Tuning a minibinder against CbpM

The target is the chaperone modulatory protein CbpM, from Pseudomonadota: MASQLRITVCSNDICQRVQISEQDLIDIVSLGIIEPQDRQASEWQFDDAVLAEIARATRLRRDLEINWEGVALALELLDEVQALRRENHALLRRLKRFEA

The starting design is a minibinder of 94 residues: GPLMAELKKLLKKANKLKDEFWAEAKSEKGPKSAKSKKLLKEIIKTLTEILKVDEKILKDKDVSKAQKDIIKRLYKVIKELKAFFEELLKEANQ

The two are predicted to dock like this:
């Protein structure tokens, strides 16, 4: 066990630390906002890094006053938009560097 | 709904076109090649289609206010991105 320790958190710990209900966590997982180590397990375990993802999702829910379905939509669209914005400054510089 | 599915499909198409443009721009042919210009035009067209789908979503009575607020934010960003790619095309034509 100690030779390959991974930091995981269970559903109960997540709900306590993030202040969400068990049903909220089920919704968040079912919508794909976070993913447990084994989705089919009788008790879910999550990578500790998932706490940051839940914090972002909870902040969106609070700030926009939307439900978890709206949060899932917002997160999915943000990923696509961030990809469209990625390296735009470098693209413009390449065009100007090849000018003349 | 079907409008949201179309929106997600168009966003993925725009990203695929941008990846293709970036690959061409980094190649020996460069960002001013005929293919690069064609890809820029396709990106601009796709972003324009996204804006039209966004406008339809904003008028759809079955879409919640929370979802419409998200789409309004997306609309503003897509307009900015469209203007950016229009500037790139202008530079590529000079």
């Amino acid at each position: 066990m100690a030779s390959q320790l991974r930091i995981t958190v269970c559903s109960n710990d997540i709900c306590q630390r993030v202040q969400i209900s068990e049903q909220d966590l089920i919704d968040i997982v079912s919508l794909g906002i976070i993913e447990p180590q084994d989705r089919q397990a009788s008790e879910w375990q999550f990578d500790d890094a998932v706490l940051a993802e839940i914090a972002r999702a909870t902040r969106l829910r609070r700030d926009l006053e939307i439900n978890w379905e709206g949060v899932a939509l917002a997160l999915e669209l943000l990923d696509e938009v961030q990809a469209l914005r990625r390296e735009n400054h470098a693209l413009l510089r390449r065009l100007k560097r090849f000018e003349a | 709904g079907p409008l949201m599915a179309e929106l997600k499909k168009l966003l993925k198409k725009a990203n695929k076109l941008k990846d293709e443009f970036w690959a061409e721009a980094k190649s020996e042919k460069g960002p001013k090649s005929a293919k690069s210009k064609k890809l820029l035009k396709e990106i601009i067209k796709t972003l324009t289609e996204i804006l039209k789908v966004d406008e339809k979503i904003l008028k759809d009575k079955d879409v919640s206010k929370a979802q419409k607020d998200i789409i309004k934010r997306l609309y503003k960003v897509i307009k900015e991105l469209k203007a950016f790619f229009e500037e790139l095309l202008k530079e590529a034509n000079q």

The site is a mostly helical stretch of CbpM, from around I66 to F98, where leucines are interspersed with polar residues such as E76, E80, E87 and N88. The binder meets it mainly with its first and third helices. Every structure and binding outcome here is computed, and none has been measured. Each candidate makes one or more swaps in the parent, meaning the best design so far, and is compared with it.

1. The first swap is I to L at position 70, in the binder's third helix, where the isoleucine rests on the target's G70 and A74. The change is predicted to be beneficial. Leucine keeps A74 and trades G70 for L73 and L77, probably because branching farther from the backbone lets it reach these larger nonpolar partners in this pose. This candidate becomes the parent.

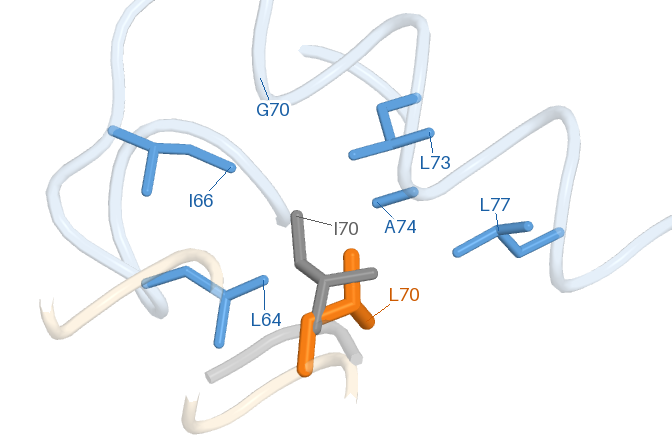
I to L at binder position 70 near the target's G70, L73, A74 and L77, with the old side chain gray, the new one orange and target residues blue. In every panel, a dashed line is a polar contact in that particular model; a bond that most other predictions lack is treated as absent in the text.

2. Two third-helix glutamates change: E to Q at position 87 and E to K at position 91. The first grazes the target's L92 and K96, and the second lies against K96. Together they are predicted to be strongly deleterious, leaving no reliable binding pose. Losing negative charge near K96 could matter in this parent, but the contacts do not settle the cause.

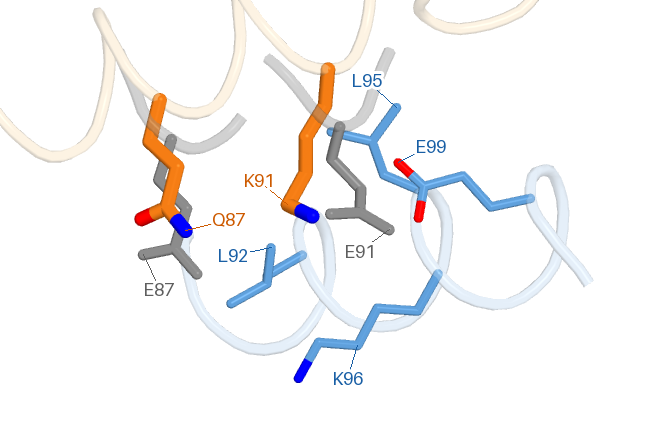
E to Q at position 87 and E to K at position 91, with the target's L92, L95, K96 and E99.

3. This candidate tries L to F at position 7, which touches the target's L77, and L to F at position 88, which touches its L91, L92 and L95. The prediction is neutral. Both phenylalanines keep the same partners, while neighboring contacts come and go. These spots seem to tolerate a larger nonpolar group without rewarding it, and the leucines stay.

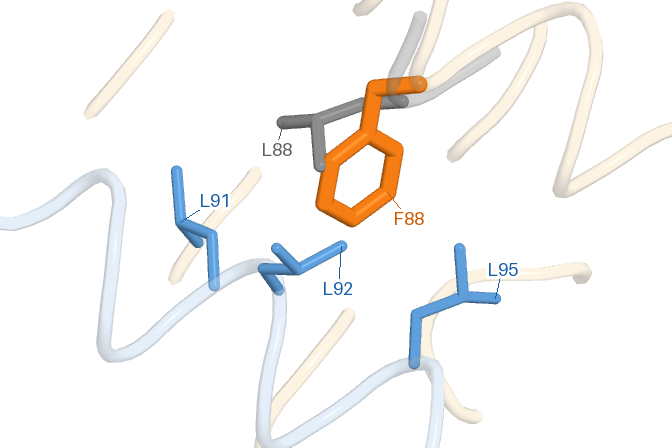
L to F at position 88, beside the target's L91, L92 and L95.

4. Four swaps arrive together: M to V at position 4, L to E at position 11, K to Y at position 18 and P to H at position 31. On the target, the methionine contacts L73, the leucine E80, and the proline L95 and F98; the lysine hydrogen-bonds to N88 and nearby backbone. The set is predicted to be strongly deleterious, and no dependable complex emerges. A new glutamate facing the target's E80 is one plausible culprit among the four.

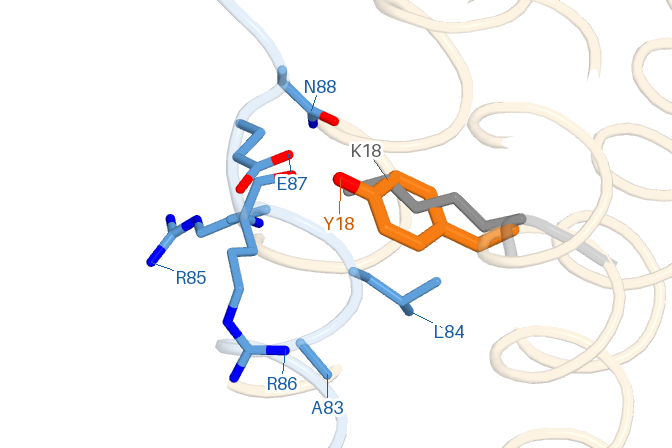
K to Y at position 18, laid onto the parent's pose beside target residues A83 through N88.

5. Next come K to E at position 12 and F to L at position 84. The lysine forms a salt bridge with the target's E80, and the phenylalanine sits against its N88 and L92. A strongly deleterious result is predicted, with the binder's placement now uncertain. Charge repulsion at E80 or reduced packing from the smaller leucine could be responsible.

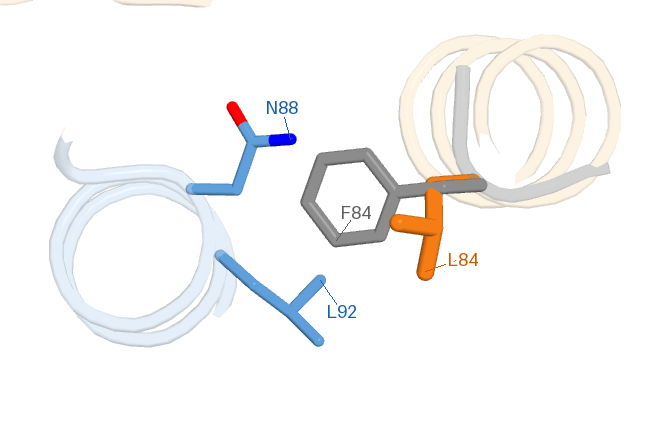
F to L at position 84, overlaid on the parent's pose with the target's N88 and L92.

6. Here the swaps are K to Q at position 12, A to L at position 66, L to G at position 70 and Q to W at position 94. The lysine pairs with the target's E80, the alanine brushes its L64 and I66, and the leucine contacts its L73, A74 and L77; the glutamine has no steady partner. The combination is predicted to be strongly deleterious, with no trustworthy pose. Glycine is a natural suspect, since it removes a packing side chain and tends to weaken helices, but it is not tested alone.

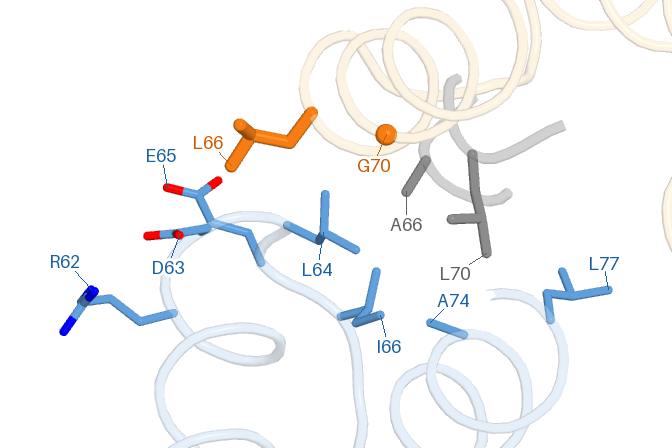
L to G at position 70 and A to L at position 66, near the target's L64, I66, A74 and L77.

7. The lone swap is E to G at position 91, where the glutamate leans on the target's K96. It is predicted to be deleterious. Glycine only skims the target's L95 and E99, and the binder's distant K12 and K18 lose polar contacts. Removing the side chain may loosen the helix end and disturb how the whole binder sits.

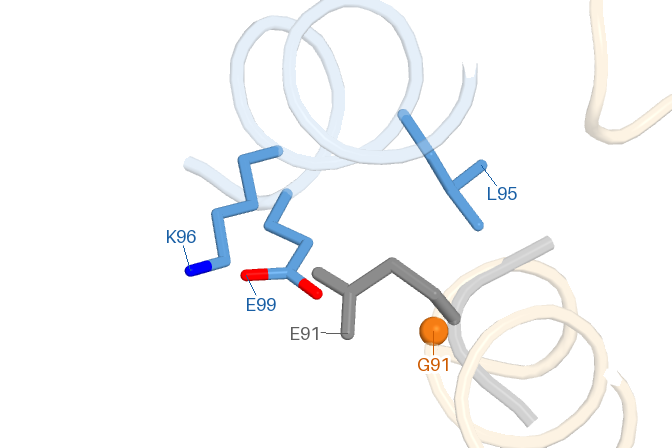
E to G at position 91, with the target's L95, K96 and E99.

8. This time the swap is K to L at position 12, the binder lysine that pairs with the target's E80. Here the prediction is deleterious. Leucine still touches E80 but cannot form a salt bridge, which suggests that this acidic spot prefers a positive partner to plain contact. The parent is still candidate 1.

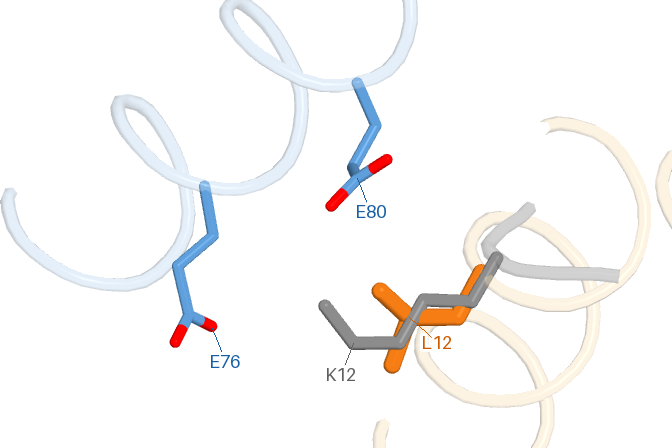
K to L at position 12, facing the target's E76 and E80.

9. This candidate combines A to W at position 66 with E to K at position 91. The alanine has only glancing contact with the target's L64 and I66, and the glutamate touches its K96. The pair is predicted to be beneficial. The pose shifts, with tryptophan settling on the target's I66 and G70 and lysine on its F98. A broad ring plausibly covers nonpolar surface that alanine leaves open, though this candidate cannot divide the credit. Both swaps enter the new parent, even though the same lysine was part of candidate 2.

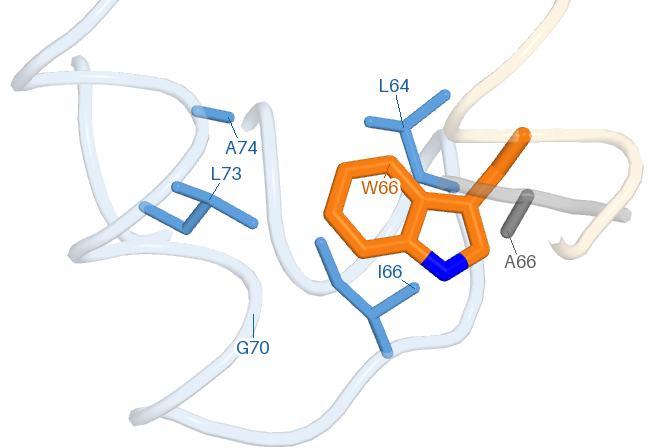
A to W at position 66, among the target's L64, I66, G70, L73 and A74.

10. In the first helix, M to K at position 4 accompanies A to L at position 14. The methionine packs against the target's L73, and the alanine sits by its L84 in the starting design. Strongly deleterious is the predicted verdict, and no convincing pose remains. Lysine may bring charge to a greasy spot, or leucine may crowd a space sized for alanine.

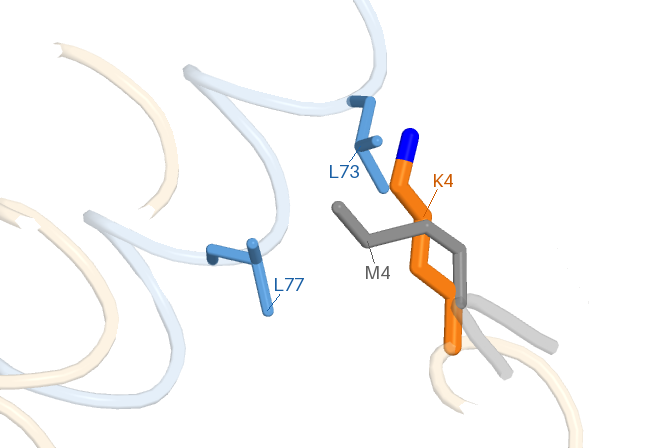
M to K at position 4, next to the target's L73 and L77.

11. The swaps are L to R at position 11, N to K at position 15, L to N at position 81 and E to Q at position 87. On the target, the first leucine touches E80 and V81, the asparagine hydrogen-bonds around E80 and L84, and the second leucine contacts L84 and R85. The glutamate has no consistent partner. The group is predicted to be beneficial, and the pose moves again. The binder's R11 bridges to the target's E76 and E80, replacing salt bridges from binder K12, while the new K15 hardly reaches E80. Binder N81 hydrogen-bonds to the target's E87 and N88, and binder Q87 meets L95. Better matching of polar groups is a likely reason, though no swap is isolated. All four carry forward.

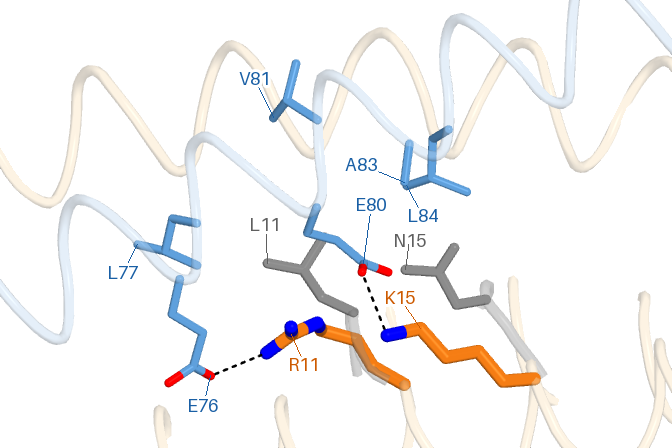
L to R at position 11 and N to K at position 15, near the target's E76, E80, V81 and L84.

12. The next candidate takes W to A at position 66, where the ring now spans the target's L64, I66, G70, L73 and A74. This reversal is predicted to be deleterious. Alanine retains only L64. Because the swap stands alone, it supports the idea that the tryptophan's broad coverage matters, and the parent keeps it.

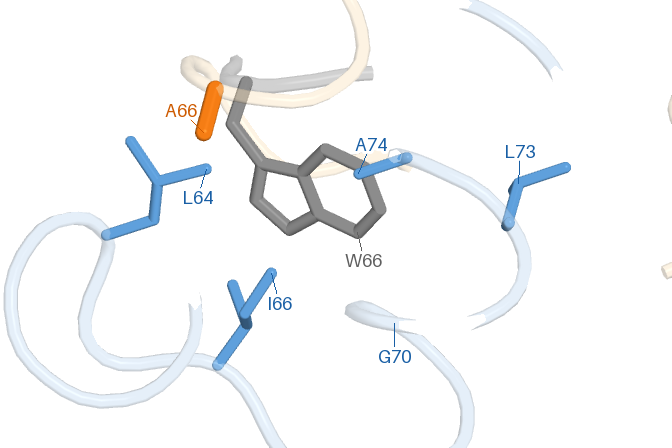
W to A at position 66, with the target's L64, I66, G70, L73 and A74.

13. Now W to E at position 66 is paired with F to E at position 84. The tryptophan covers the patch just described, and the phenylalanine contacts the target's N88, L91, L92 and L95. The predicted effect is strongly deleterious. The glutamate at 66 scarcely touches L64, while the one at 84 keeps all the old neighbors. Keeping neighbors is probably not enough when a charge must sit among leucines, although either swap could drive the loss.

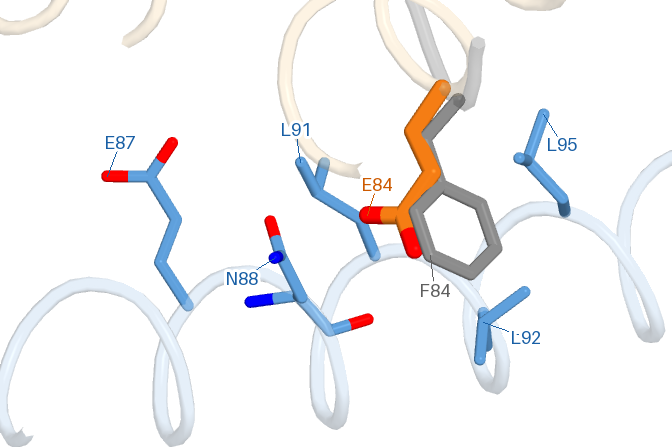
F to E at position 84, beside the target's E87, N88, L91, L92 and L95.

14. The middle of the third helix receives L to M at position 74, V to W at position 77, E to H at position 80 and N to W at position 81. On the target, the leucine touches V81, the valine packs against V81, L84 and R85, the glutamate grazes N88, and the asparagine hydrogen-bonds to E87 and N88. These swaps are predicted to be strongly deleterious, yielding no credible pose. Two tryptophans may be too bulky where the helices lie close, and the asparagine's side-chain chemistry is lost too.

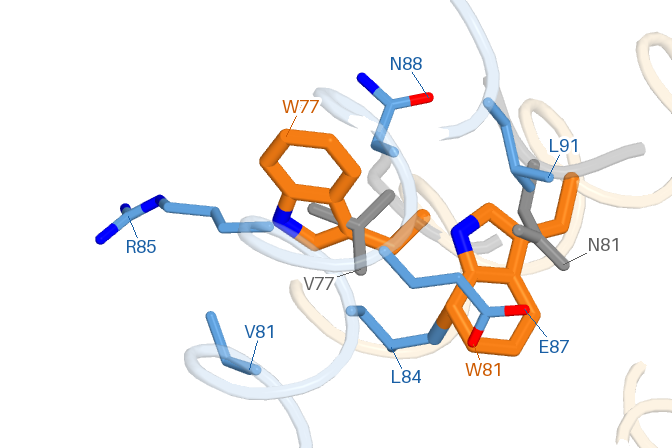
V to W at position 77 and N to W at position 81, near the target's V81, L84, R85, E87 and N88.

15. This candidate makes K to R at position 18, which forms a salt bridge with the target's E87, and L to M at position 88, which contacts its L95 and F98. The outcome is predicted to be neutral. Arginine preserves the bridge, and methionine keeps both partners and adds the target's R94, while some packing is lost elsewhere. Each swap conserves the original chemistry, which likely explains the tie. Neither is adopted.

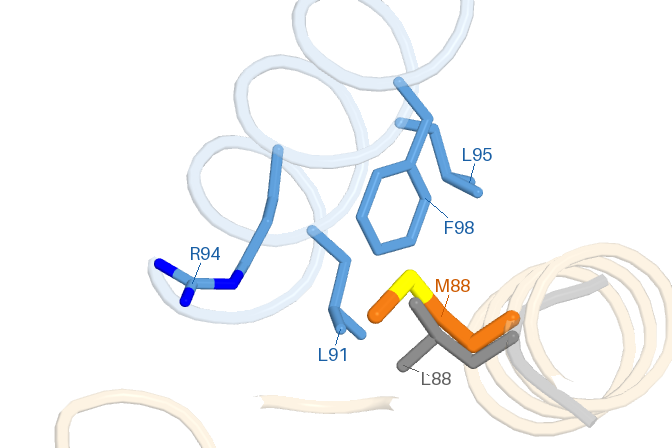
L to M at position 88, with the target's L91, R94, L95 and F98.

16. The swap is L to I at position 70, where the leucine now rests on the target's A74, L77 and L78. It is predicted to be neutral, so the parent stands. Isoleucine reaches the same residues, suggesting that the advantage of leucine in candidate 1 depended on the earlier pose.

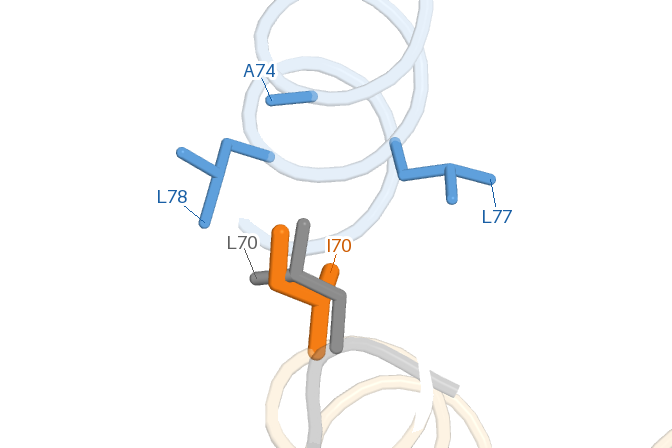
L to I at position 70, against the target's A74, L77 and L78.

The best design overall is candidate 11, which also carries the swaps from candidates 1 and 9. It has a confidently modelled interface and is predicted to be far better than the start: GPLMAELKKLRKKAKKLKDEFWAEAKSEKGPKSAKSKKLLKEIIKTLTEILKVDEKILKDKDVSKWQKDLIKRLYKVIKENKAFFEQLLKKANQ

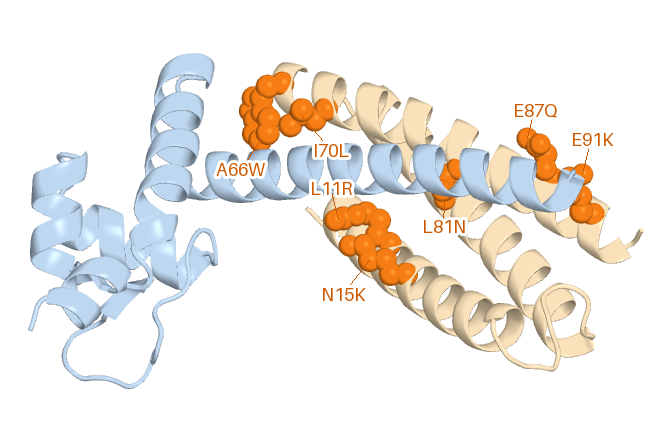
The whole final complex, with the target pale blue, the binder pale orange and side chains that differ from the start as orange spheres.

The predictions favor a binder whose third helix lays nonpolar side chains along CbpM's hydrophobic stripe. Binder position 66 suits a broad tryptophan over the target's L64 to A74 patch, and position 70 takes leucine or isoleucine. Positions 74, 77 and 78 carry aliphatic groups against the target's V81 and L84. Farther along, phenylalanine at 84 and leucine, or plausibly methionine, at 88 cover the stretch from the target's L91 to F98.

At the polar spots, the models favor positive charge from the first helix: binder K8 and R11 facing the target's E76 and E80, and lysine or arginine at 18 facing its E87. Asparagine at binder position 81 supplies hydrogen bonds to the target's E87 and N88.

Single swaps argue against shrinking position 66, putting glycine at 91 or leaving the target's E80 without a positive partner. Combined swaps suggest, less certainly, avoiding acids opposite E80, charges on the nonpolar patches and bulky rings at binder positions 77 and 81. Any preference deserves a fresh check when the predicted pose shifts.